# Fitting an antibody to a bacterial DUF6957 family protein

A protein surface that mixes charged side chains, exposed backbone and hydrophobic patches poses a difficult chemical problem. A binder must cover the nonpolar atoms while offering partners to the polar groups it takes out of water. The target here, a bacterial DUF6957 family protein, presented such a surface to an antibody Fv. None of these antibodies was made or assayed, and all structures and binding effects are predictions.

Target sequence: MSTPTEALNGLDLCVQEAADLVEREYGPGQRWCLVKHWTMLTVAGVGQPLLYAETVIHDSAGRFAQGEWVRTSPAVEPPANGLFRTRNTLYILNGPGAAASTTPQVVLSLH

Starting design: VH: QVQLQQSGPELVKPGASVKISCKASGYTFTNLSISWVKQRPGEGPEWIGRIYPKEPDASSTGKFKDKATLTADKSSNTAYIHLSSLTSEDSAVYFCARVYIHLFLSYWGQGTTLTVSS VL: DIQMTQSPASLSASVGEAVTITCRLSENDFTLAAWYQQKQGKSPQLLVYRFDSLAEGVPSRFSGSGSGTQFSLKINSLQPEDFGTYYCQHFDDDDYTFGGGTKLEIK

The two are predicted to dock like this:
């Protein structure tokens, strides 16, 4: 079961600007991933949202090729300021995105 | 096309260190990370960590944080795992592997057998 | 931490039989899952990714199913080349966790 989406806006950073922000605010060892066309998903029964992004722009850990999609584990803190943090990775949300509520089944089918 | 060629077997004494290599070909070495996996005889694979040559960025699980150091040499397209303070528990086959799609490891090196004996 | 249990640890079967191997997670972390086959002395080989997608070249007698906290690998009509060890794998926030394995032996 899904609900209507809510339009949101992220940041507007190139790869170098994202790298500079991360190094300045979090230090040179912080893993990060710049994404676009993203949706924050509030999942029934889960206390923090998940992130689905259609397009990875850059992944500092080399986990994804450019242009691949990503679906994350739940955030470890409430997302804010165009940032979405999982246990291992800081996601930087570029351009327009959305928030939606959904079910575990719908989330597990995303790819 | 993608190939990962590992260095040959190692026989070392306790307390020593060893460096195992993984030479990559068939893709742009700096585009994706290489993972390292340990497998002791009769046991399942155990993921050690990954090295992304471009940044570079390396990380390993807490269990291996003080045991393994992951590096890469962009000029030779080679990733390395350095294992220190060796004990018999470090005797295993070590594999390098690279992602295929969405983190799934499809390209594996042939493995390097490490034997730590006194 | 999410606990993963692969069962059974070993399995004996004859050529032509069907077998099922299962992995269970203690909770749903919405991660993806995979199955690997390993022959003695060789590296693991990816069989199934994203729960039910067959890797290139894998015969249709292999199938993956499930999602969330339980996922399975089924092998229909076992062939001699299918004997070996099978591992499930899931991600702990994009880090790799492998199951303990299922050794599939000829009966």
């Amino acid at each position: 079961m899904s609900t209507p989406t809510e339009a949101l806006n992220g940041l507007d950073l190139c790869v170098q600007e994202a790298a500079d922000l991360v190094e300045r605010e979090y230090g040179p060892g912080q893993r990060w991933c710049l994404v676009k066309h993203w949706t924050m998903l509030t999942v029934a029964g889960v206390g923090q949202p998940l992130l689905y992004a259609e397009t990875v722009i850059h992944d500092s850990a080399g986990r994804f090729a450019q242009g691949e999609w990503v679906r994350t584990s739940p955030a470890v803190e409430p997302p804010a300021n165009g940032l979405f943090r999982t246990r291992n990775t800081l996601y930087i949300l570029n351009g327009p995105g959305a928030a939606a509520s959904t079910t575990p089944q719908v989330v597990l089918s995303l790819h | 096309q993608v190939q990962l060629q590992q260095s040959g077997p190692e026989l070392v004494k306790p307390g020593a260190s060893v460096k195992i290599s993984c030479k990559a070909s068939g893709y742009t070495f700096t585009n994706l990370s290489i993972s390292w996996v340990k497998q002791r005889p009769g046991e399942g694979p155990e993921w050690i960590g990954r090295i992304y040559p471009k940044e570079p960025d390396a990380s390993s699980t807490g269990k291996f944080k003080d045991k393994a150091t992951l590096t890469a040499d962009k000029s030779s397209n080679t990733a390395y795992i350095h294992l220190s303070s060796l004990t018999s528990e470090d005797s295993a086959v070590y594999f390098c592997a690279r992602v295929y799609i969405h983190l799934f490891l499809s390209y594996w090196g042939q493995g390097t057998t490490l034997t730590v004996s006194s | 931490d999410i606990q993963m249990t692969q069962s059974p640890a070993s399995l004996s079967a004859s050529v032509g039989e069907a077998v099922t191997i299962t992995c269970r997670l203690s909770e749903n972390d919405f991660t993806l899952a995979a199955w690997y086959q390993q022959k003695q002395g060789k590296s693991p080989q990816l069989l199934v990714y994203r729960f039910d997608s067959l890797a290139e070249g894998v015969p249709s007698r292999f199938s993956g199913s499930g999602s969330g906290t339980q996922f399975s690998l089924k092998i229909n009509s076992l062939q001699p080349e299918d004997f070996g060890t099978y591992y499930c794998q899931h991600f702990d926030d994009d880090d790799y966790t492998f199951g303990g394995g299922t050794k599939l032996e000829i009966k």

Binder residues carry the label HC (heavy chain) or LC (light chain), and unlabelled residues belong to the target. Numbering is sequential along each chain and follows no antibody scheme. A script chose the replacements, and each mutant was built on and compared with the running best, initially the starting design.

## The heavy chain around Gly62 and Arg31

The first mutant, HC p.Leu32Phe, enlarged a CDR-H1 leucine that only grazed Gly62, Phe64 and Ala65. It ranked worse and was dropped. The phenylalanine found no lasting contact, which suggested that the rigid ring fitted this edge of the site less well than leucine.

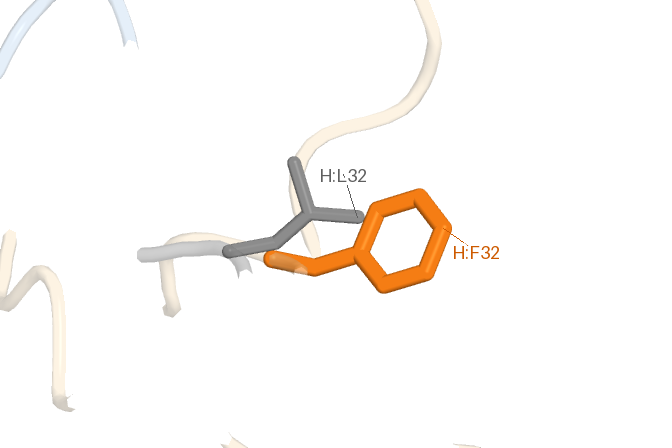
HC p.Leu32Phe is shown with the old binder laid onto the new pose, the old side chain gray and the new one orange; target residues, blue in close-ups, are here too distant to be drawn. Dashes in these pictures mark polar contacts in a single prediction; the discussion ignores those that don't recur across predictions.

HC p.Ser33Gln replaced a serine that lay against Gly62 and hydrogen-bonded to its backbone through both main chain and side chain. The calculation strongly disfavored this mutant. No reliable bound structure emerged, but such a close approach between backbones probably left little room for a longer side chain.

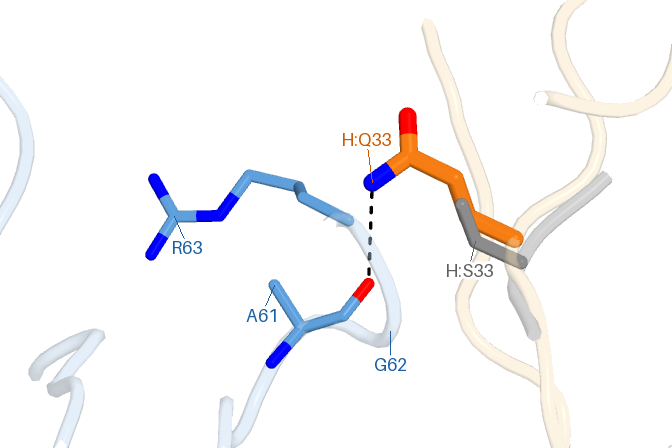
HC p.Ser33Gln is shown with target Ala61, Gly62 and Arg63.

In CDR-H2, HC p.Ser59Asp put a negative charge where serine had brushed Arg31. The ranking hardly moved, and serine was retained. The aspartate packed against Arg31 and formed a salt bridge with it, but HC Glu55 lost its hydrogen bond to His58. Gain and loss may have cancelled.

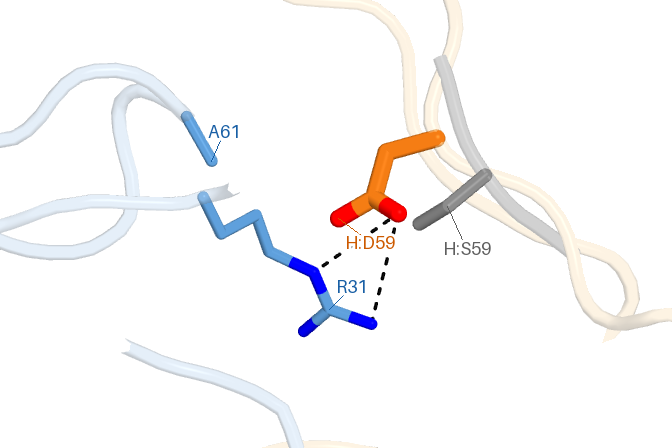
HC p.Ser59Asp is shown with target Arg31 and Ala61.

## The hydrophobic patch

LC p.Phe30Leu altered the CDR-L1 residue that rested on Val43, Val46, Leu50, Pro104, Val107 and Leu108, with its backbone hydrogen-bonded to Arg71. The replacement was predicted to boost binding, and the mutant became the running best.

Leucine kept these contacts except the one with Leu108, which LC Phe51 took over. LC Leu32 gained packing against Arg71, as did LC Asp93 against Ser73. HC Arg50 no longer sat near the like-charged Arg31, although HC His102 lost a hydrogen bond to the Trp69 backbone. The smaller hydrophobic side chain may have let the whole Fv settle differently.

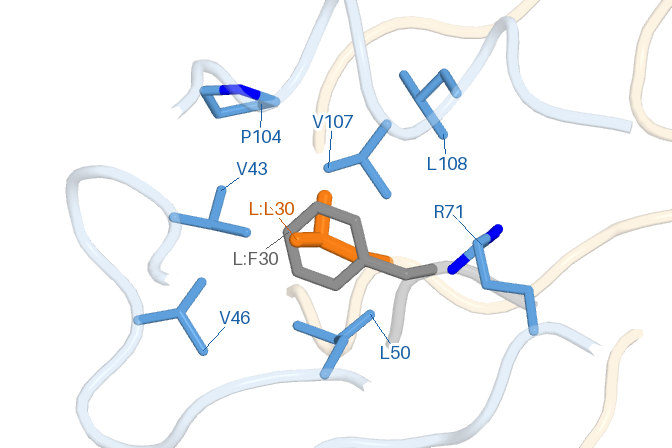
LC p.Phe30Leu is shown with target Val43, Val46, Leu50, Arg71, Pro104, Val107 and Leu108.

## The Arg87 and Gly62 loops

In the running best, LC Asp95 of CDR-L3 formed a salt bridge with Arg87, having paired with Arg31 at the start. Its replacement, LC p.Asp95His, was expected to hurt and was not kept. Histidine had no persistent partner. Despite new hydrogen bonds elsewhere, the LC Asp92 backbone lost its bond to Arg87 and LC Asp93 its bond to Ser73, so the disturbance appeared to spread along the loop.

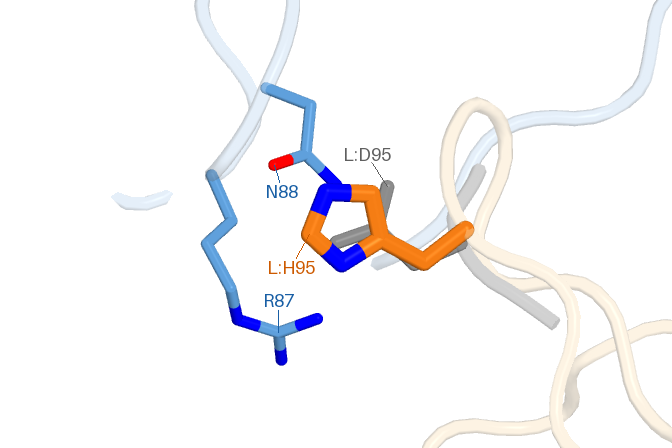
LC p.Asp95His is shown with target Arg87 and Asn88.

The next mutant combined HC p.Ser33Arg with LC p.Asp95Phe, exchanging the serine bonded to Gly62 and the aspartate paired with Arg87. It ranked far below the running best. Its placement on the target was uncertain, and the two effects could not be separated, though each replacement put a bulky residue where an earlier change had fared poorly.

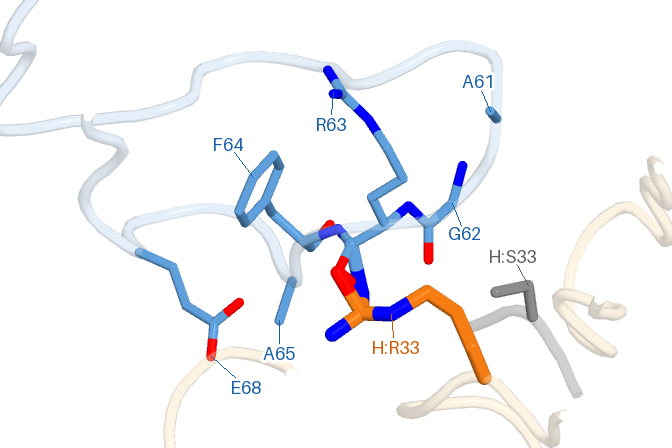
HC p.Ser33Arg is shown with target Ala61, Gly62, Arg63, Phe64, Ala65 and Glu68.

## The surface around Trp69 and Leu108

HC p.His102Trp was tried together with LC p.Leu32Gln. The CDR-H3 histidine had packed against Phe64, Trp69 and Val70 and hydrogen-bonded to the Arg71 backbone, while the leucine had touched Trp69 and Arg71. This mutant was expected to be a weaker binder and was set aside. Tryptophan retained only the Trp69 contact, glutamine merely skimmed the surface, and HC Arg50 again approached Arg31. The larger ring apparently could not reproduce the fit of histidine, although either replacement could have contributed.

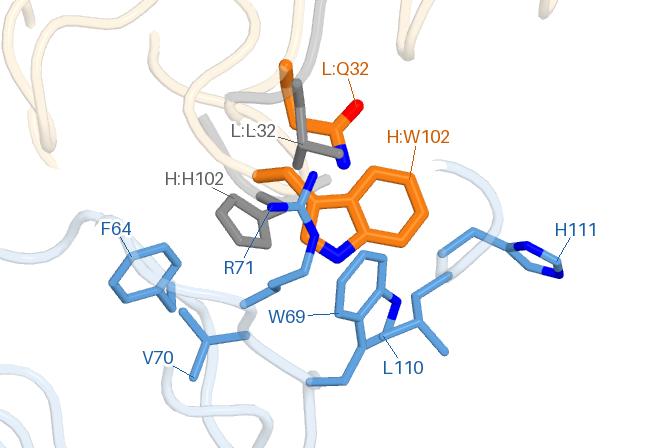
HC p.His102Trp and LC p.Leu32Gln are shown with target Phe64, Trp69, Val70, Arg71, Leu110 and His111.

LC p.Phe51Ile and LC p.Asp95Glu changed the residues that met Leu108 and Arg87, respectively. The calculation disfavored the pair. Isoleucine still reached Leu108, but glutamate made no stable contact, and both LC Asp92 and LC Asp93 lost hydrogen bonds with Arg87. Keeping the negative charge therefore seemed insufficient at LC position 95, though a cost from the isoleucine could not be excluded.

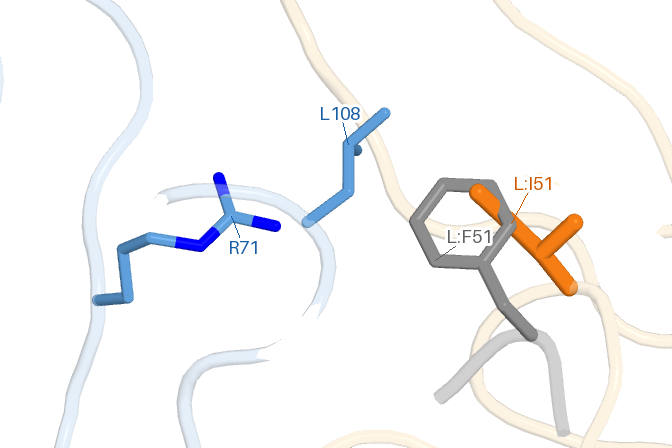
LC p.Phe51Ile is shown with target Arg71 and Leu108.

## CDR-H1 and CDR-H3

HC p.Ser33Asn came with HC p.Val99Glu, altering the serine on Gly62 and a valine in faint contact with Arg63. Predicted binding fell sharply, and no trustworthy complex was obtained. Asparagine may have crowded Gly62, as proposed for glutamine, but the added acid could also have been responsible.

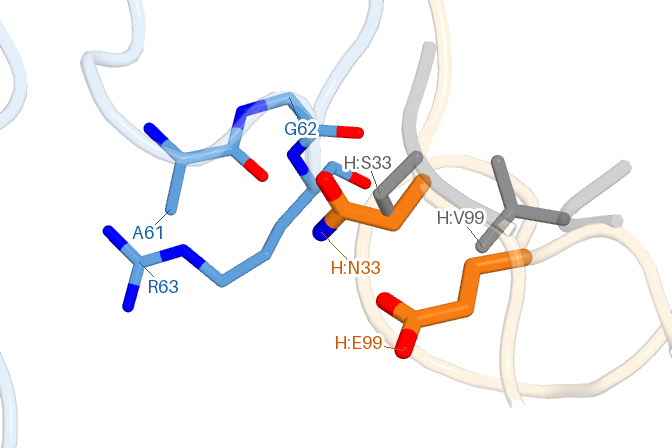
HC p.Ser33Asn and HC p.Val99Glu are shown with target Ala61, Gly62 and Arg63, with the mutant laid onto the earlier design's pose.

HC p.His102Trp was then tried alone, again replacing the histidine that met Phe64, Trp69, Val70 and Arg71. It ranked far worse than the running best and gave no dependable binding geometry. This isolated tryptophan as unfavorable, plausibly because of its bulk. The contacts did not explain why the penalty had been milder alongside LC p.Leu32Gln.

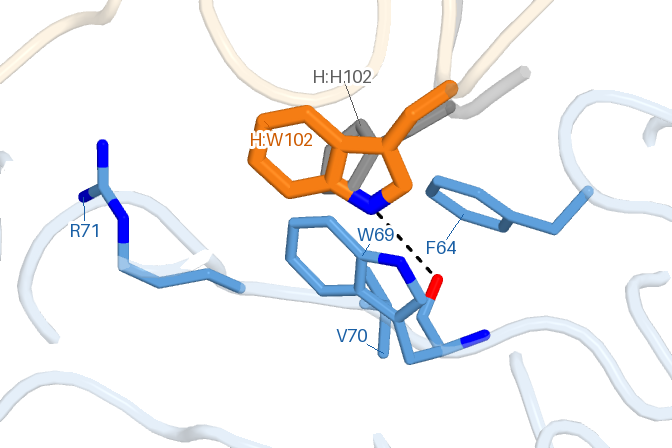
HC p.His102Trp is shown with target Phe64, Trp69, Val70 and Arg71.

## The polar contacts of CDR-L3 and CDR-H2

HC p.Tyr52Phe removed the hydroxyl from a ring lying across Ser60, Ala61 and Gly62. In the same mutant, LC p.Asp93Glu lengthened an acid that hydrogen-bonded to Ser73, Thr86, Asn88 and the backbone of Arg87 and Asn88. Together they were predicted to diminish binding, and neither was kept.

Phenylalanine preserved the ring's packing. Glutamate still bonded to Ser73 and Thr86 but left Arg87 and Asn88 for Thr72 and Tyr91. Arg87 also lost its hydrogen bond to the LC Asp92 backbone and its salt bridge to LC Asp95, while LC Asp94 gained a bridge to Arg31. This rearrangement offered a plausible cause, although neither replacement was tried alone.

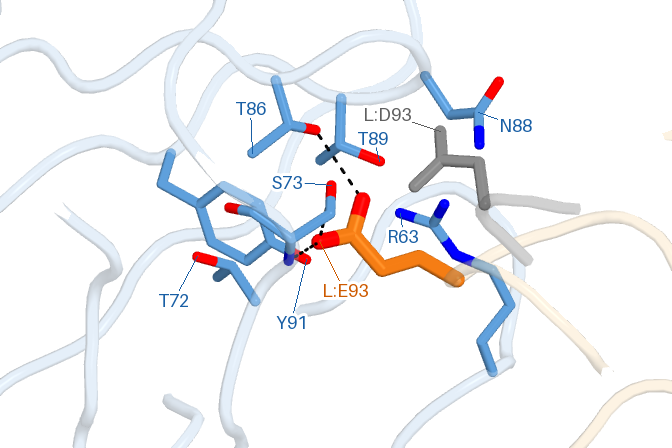
LC p.Asp93Glu is shown with target Arg63, Thr72, Ser73, Thr86, Asn88, Thr89 and Tyr91, with the old binder laid onto the new pose.

LC p.Asp95Arg reversed the charge of the aspartate paired with Arg87. A weaker binder was expected from this change. The arginine only brushed Asn88, and the LC Asp92 backbone again let go of Arg87. Repulsion was possible, but the resemblance to the histidine and glutamate mutants suggested a shared change in how the loop sat.

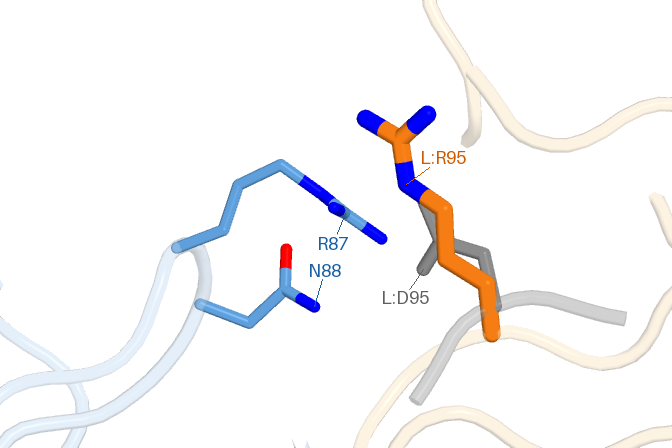
LC p.Asp95Arg is shown with target Arg87 and Asn88.

HC p.Asp57Ile put a hydrophobic residue in place of an aspartate salt-bridged to Arg31. It ranked worse, so the aspartate stayed. Isoleucine made only glancing contact with Ser60, and HC Arg50 came close to Arg31. The acid had probably helped to offset the positive charge gathered there.

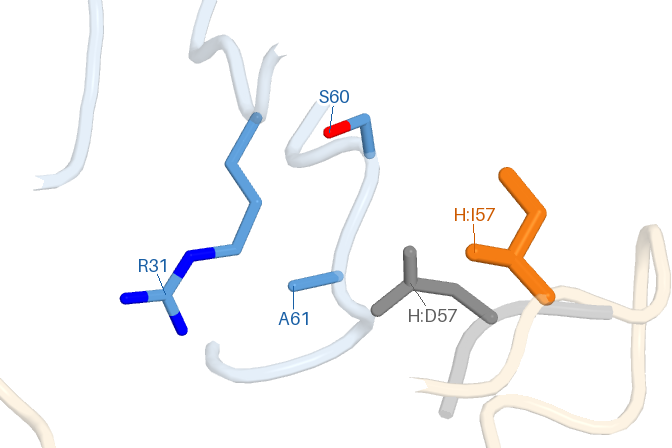
HC p.Asp57Ile is shown with target Arg31, Ser60 and Ala61.

## The stretch from Ser60 to Arg71

HC p.Val99Lys introduced a long, basic side chain where valine had scarcely reached Arg63. The calculation favored it, and it entered the running best. Lysine formed a salt bridge with Glu68, while LC Arg50 traded its packing against Trp69 for hydrogen bonds to the backbone of Ser109 and Leu110. These gains apparently outweighed the renewed proximity of HC Arg50 to Arg31. An acid within reach of this position might also have counted against the earlier HC p.Val99Glu.

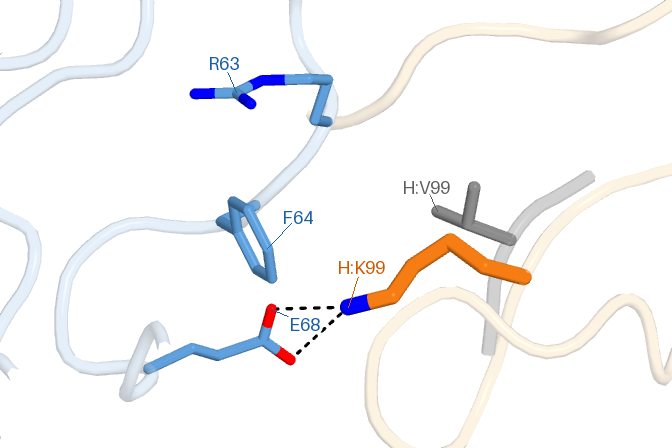
HC p.Val99Lys is shown with target Arg63, Phe64 and Glu68.

HC p.Tyr52Leu and HC p.Tyr100Phe replaced the tyrosine covering Ser60, Ala61 and Gly62 and another that lightly touched Glu68. The pair was expected to hurt badly and was discarded. Without a credible model of the complex, the cause remained open. Leucine may have covered the loop less well than a flat ring, or the HC Tyr100 hydroxyl may have mattered more than its contacts implied.

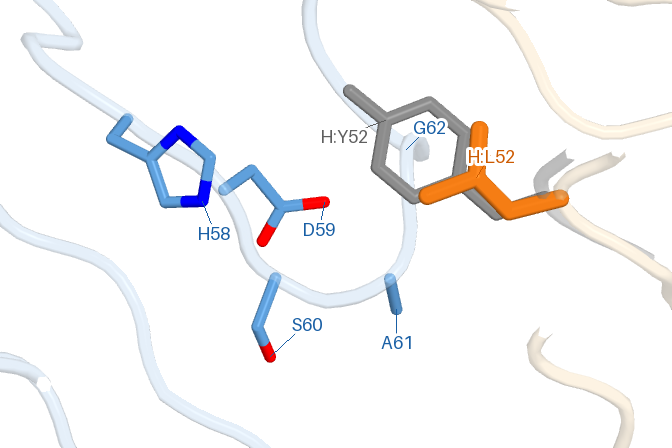
HC p.Tyr52Leu is shown with target His58, Asp59, Ser60, Ala61 and Gly62.

HC p.Asn31Glu and LC p.Leu32Glu added acids at positions that were then in marginal contact with Ala65 and Arg71, respectively. This mutant was expected to be a stronger binder and became the running best. HC Glu31 still only grazed Ala65, whereas LC Glu32 formed a salt bridge with Arg71. Packing against Leu108 passed from LC Phe51 to LC Leu30. The new charge pair was the most visible explanation, but the gain could be assigned only to both replacements together.

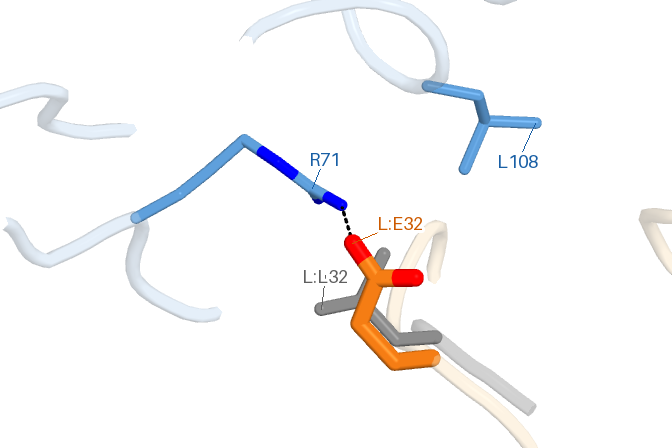
LC p.Leu32Glu is shown with target Arg71 and Leu108.

## The light chain at the rim

LC p.Asp95Tyr replaced an aspartate that by now only skirted Arg31 and Asn88. The mutant was disfavored by the calculation. Tyrosine hardly reached Asn88, and although HC Asp57 and HC Ala58 gained bonds to Arg31, LC Asp92 and LC Asp93 lost hydrogen bonds with Arg87. Since LC Asp95 had no salt bridge to lose here, its value probably lay partly in positioning its neighbors.

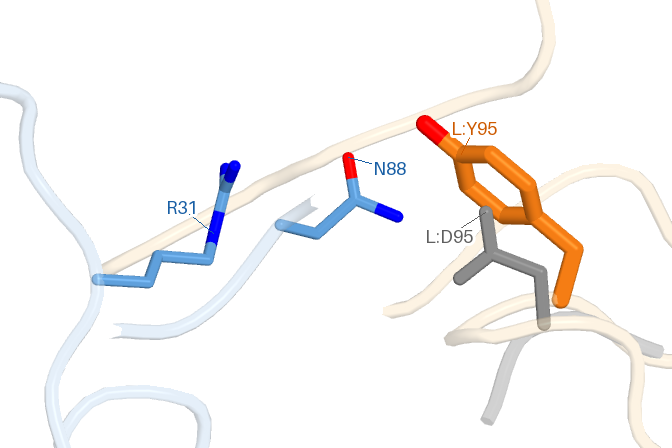
LC p.Asp95Tyr is shown with target Arg31 and Asn88.

LC p.Ala33Ile enlarged a CDR-L1 residue that had no sustained contact with the target. Predicted binding was essentially unchanged, and alanine was retained. Isoleucine likewise stayed clear of the target. Leu108 switched back to LC Phe51 and LC Arg50 lost hydrogen bonds to the backbone of Leu110 and His111, apparently with little net effect.

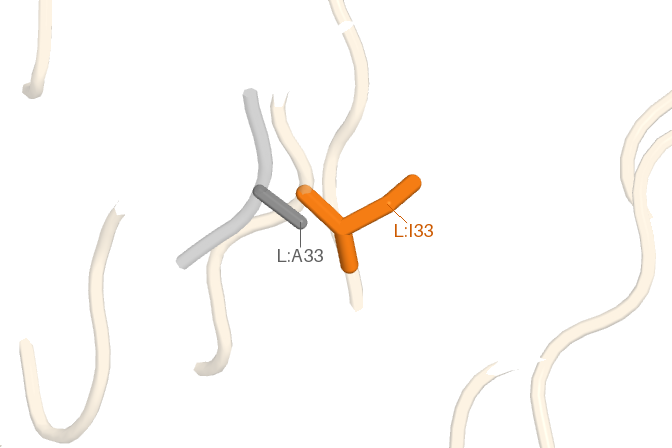
LC p.Ala33Ile is shown, with no target residue near enough to be drawn.

## The whole interface

The best design overall carried LC p.Phe30Leu, HC p.Val99Lys, HC p.Asn31Glu and LC p.Leu32Glu. It ranked far better than the starting design, and its interface was predicted with confidence.

Final design: VH: QVQLQQSGPELVKPGASVKISCKASGYTFTELSISWVKQRPGEGPEWIGRIYPKEPDASSTGKFKDKATLTADKSSNTAYIHLSSLTSEDSAVYFCARKYIHLFLSYWGQGTTLTVSS VL: DIQMTQSPASLSASVGEAVTITCRLSENDLTEAAWYQQKQGKSPQLLVYRFDSLAEGVPSRFSGSGSGTQFSLKINSLQPEDFGTYYCQHFDDDDYTFGGGTKLEIK

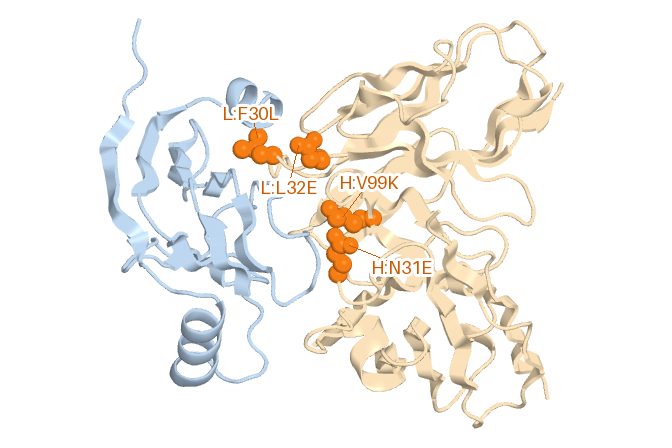
The whole final complex is shown with the target pale blue, the binder pale orange and the side chains that differ from the start as orange spheres.

On the heavy chain, the predictions favored a close fit to the Gly62 loop and the aromatic residues beyond it. Small HC Ser33 bonded to the target backbone, the ring of HC Tyr52 covered Ser60 to Gly62, HC His102 met Phe64 and Trp69, and HC Leu103 lay against Arg63 and Phe64. On the light chain, leucine was preferred to phenylalanine at position 30, over the hydrophobic patch.

The favored charges were lysine at HC position 99 opposite Glu68, aspartate at HC position 57 near Arg31, and glutamate at LC position 32 opposite Arg71, the last assessed only together with HC Glu31. In CDR-L3 the predictions supported keeping the aspartate run intact, with LC Asp92 on Arg87, LC Asp93 among Ser73, Thr86 and Asn88, LC Asp94 on Arg63, and LC Asp95 probably supporting the loop.

The calculations argued against larger residues at HC position 33, tryptophan at HC position 102, phenylalanine at HC position 32 and every substitute tried for LC Asp95. Overall, they favored a binder that kept compact side chains where the fit was already close and brought opposite charges within reach of Glu68 and Arg71.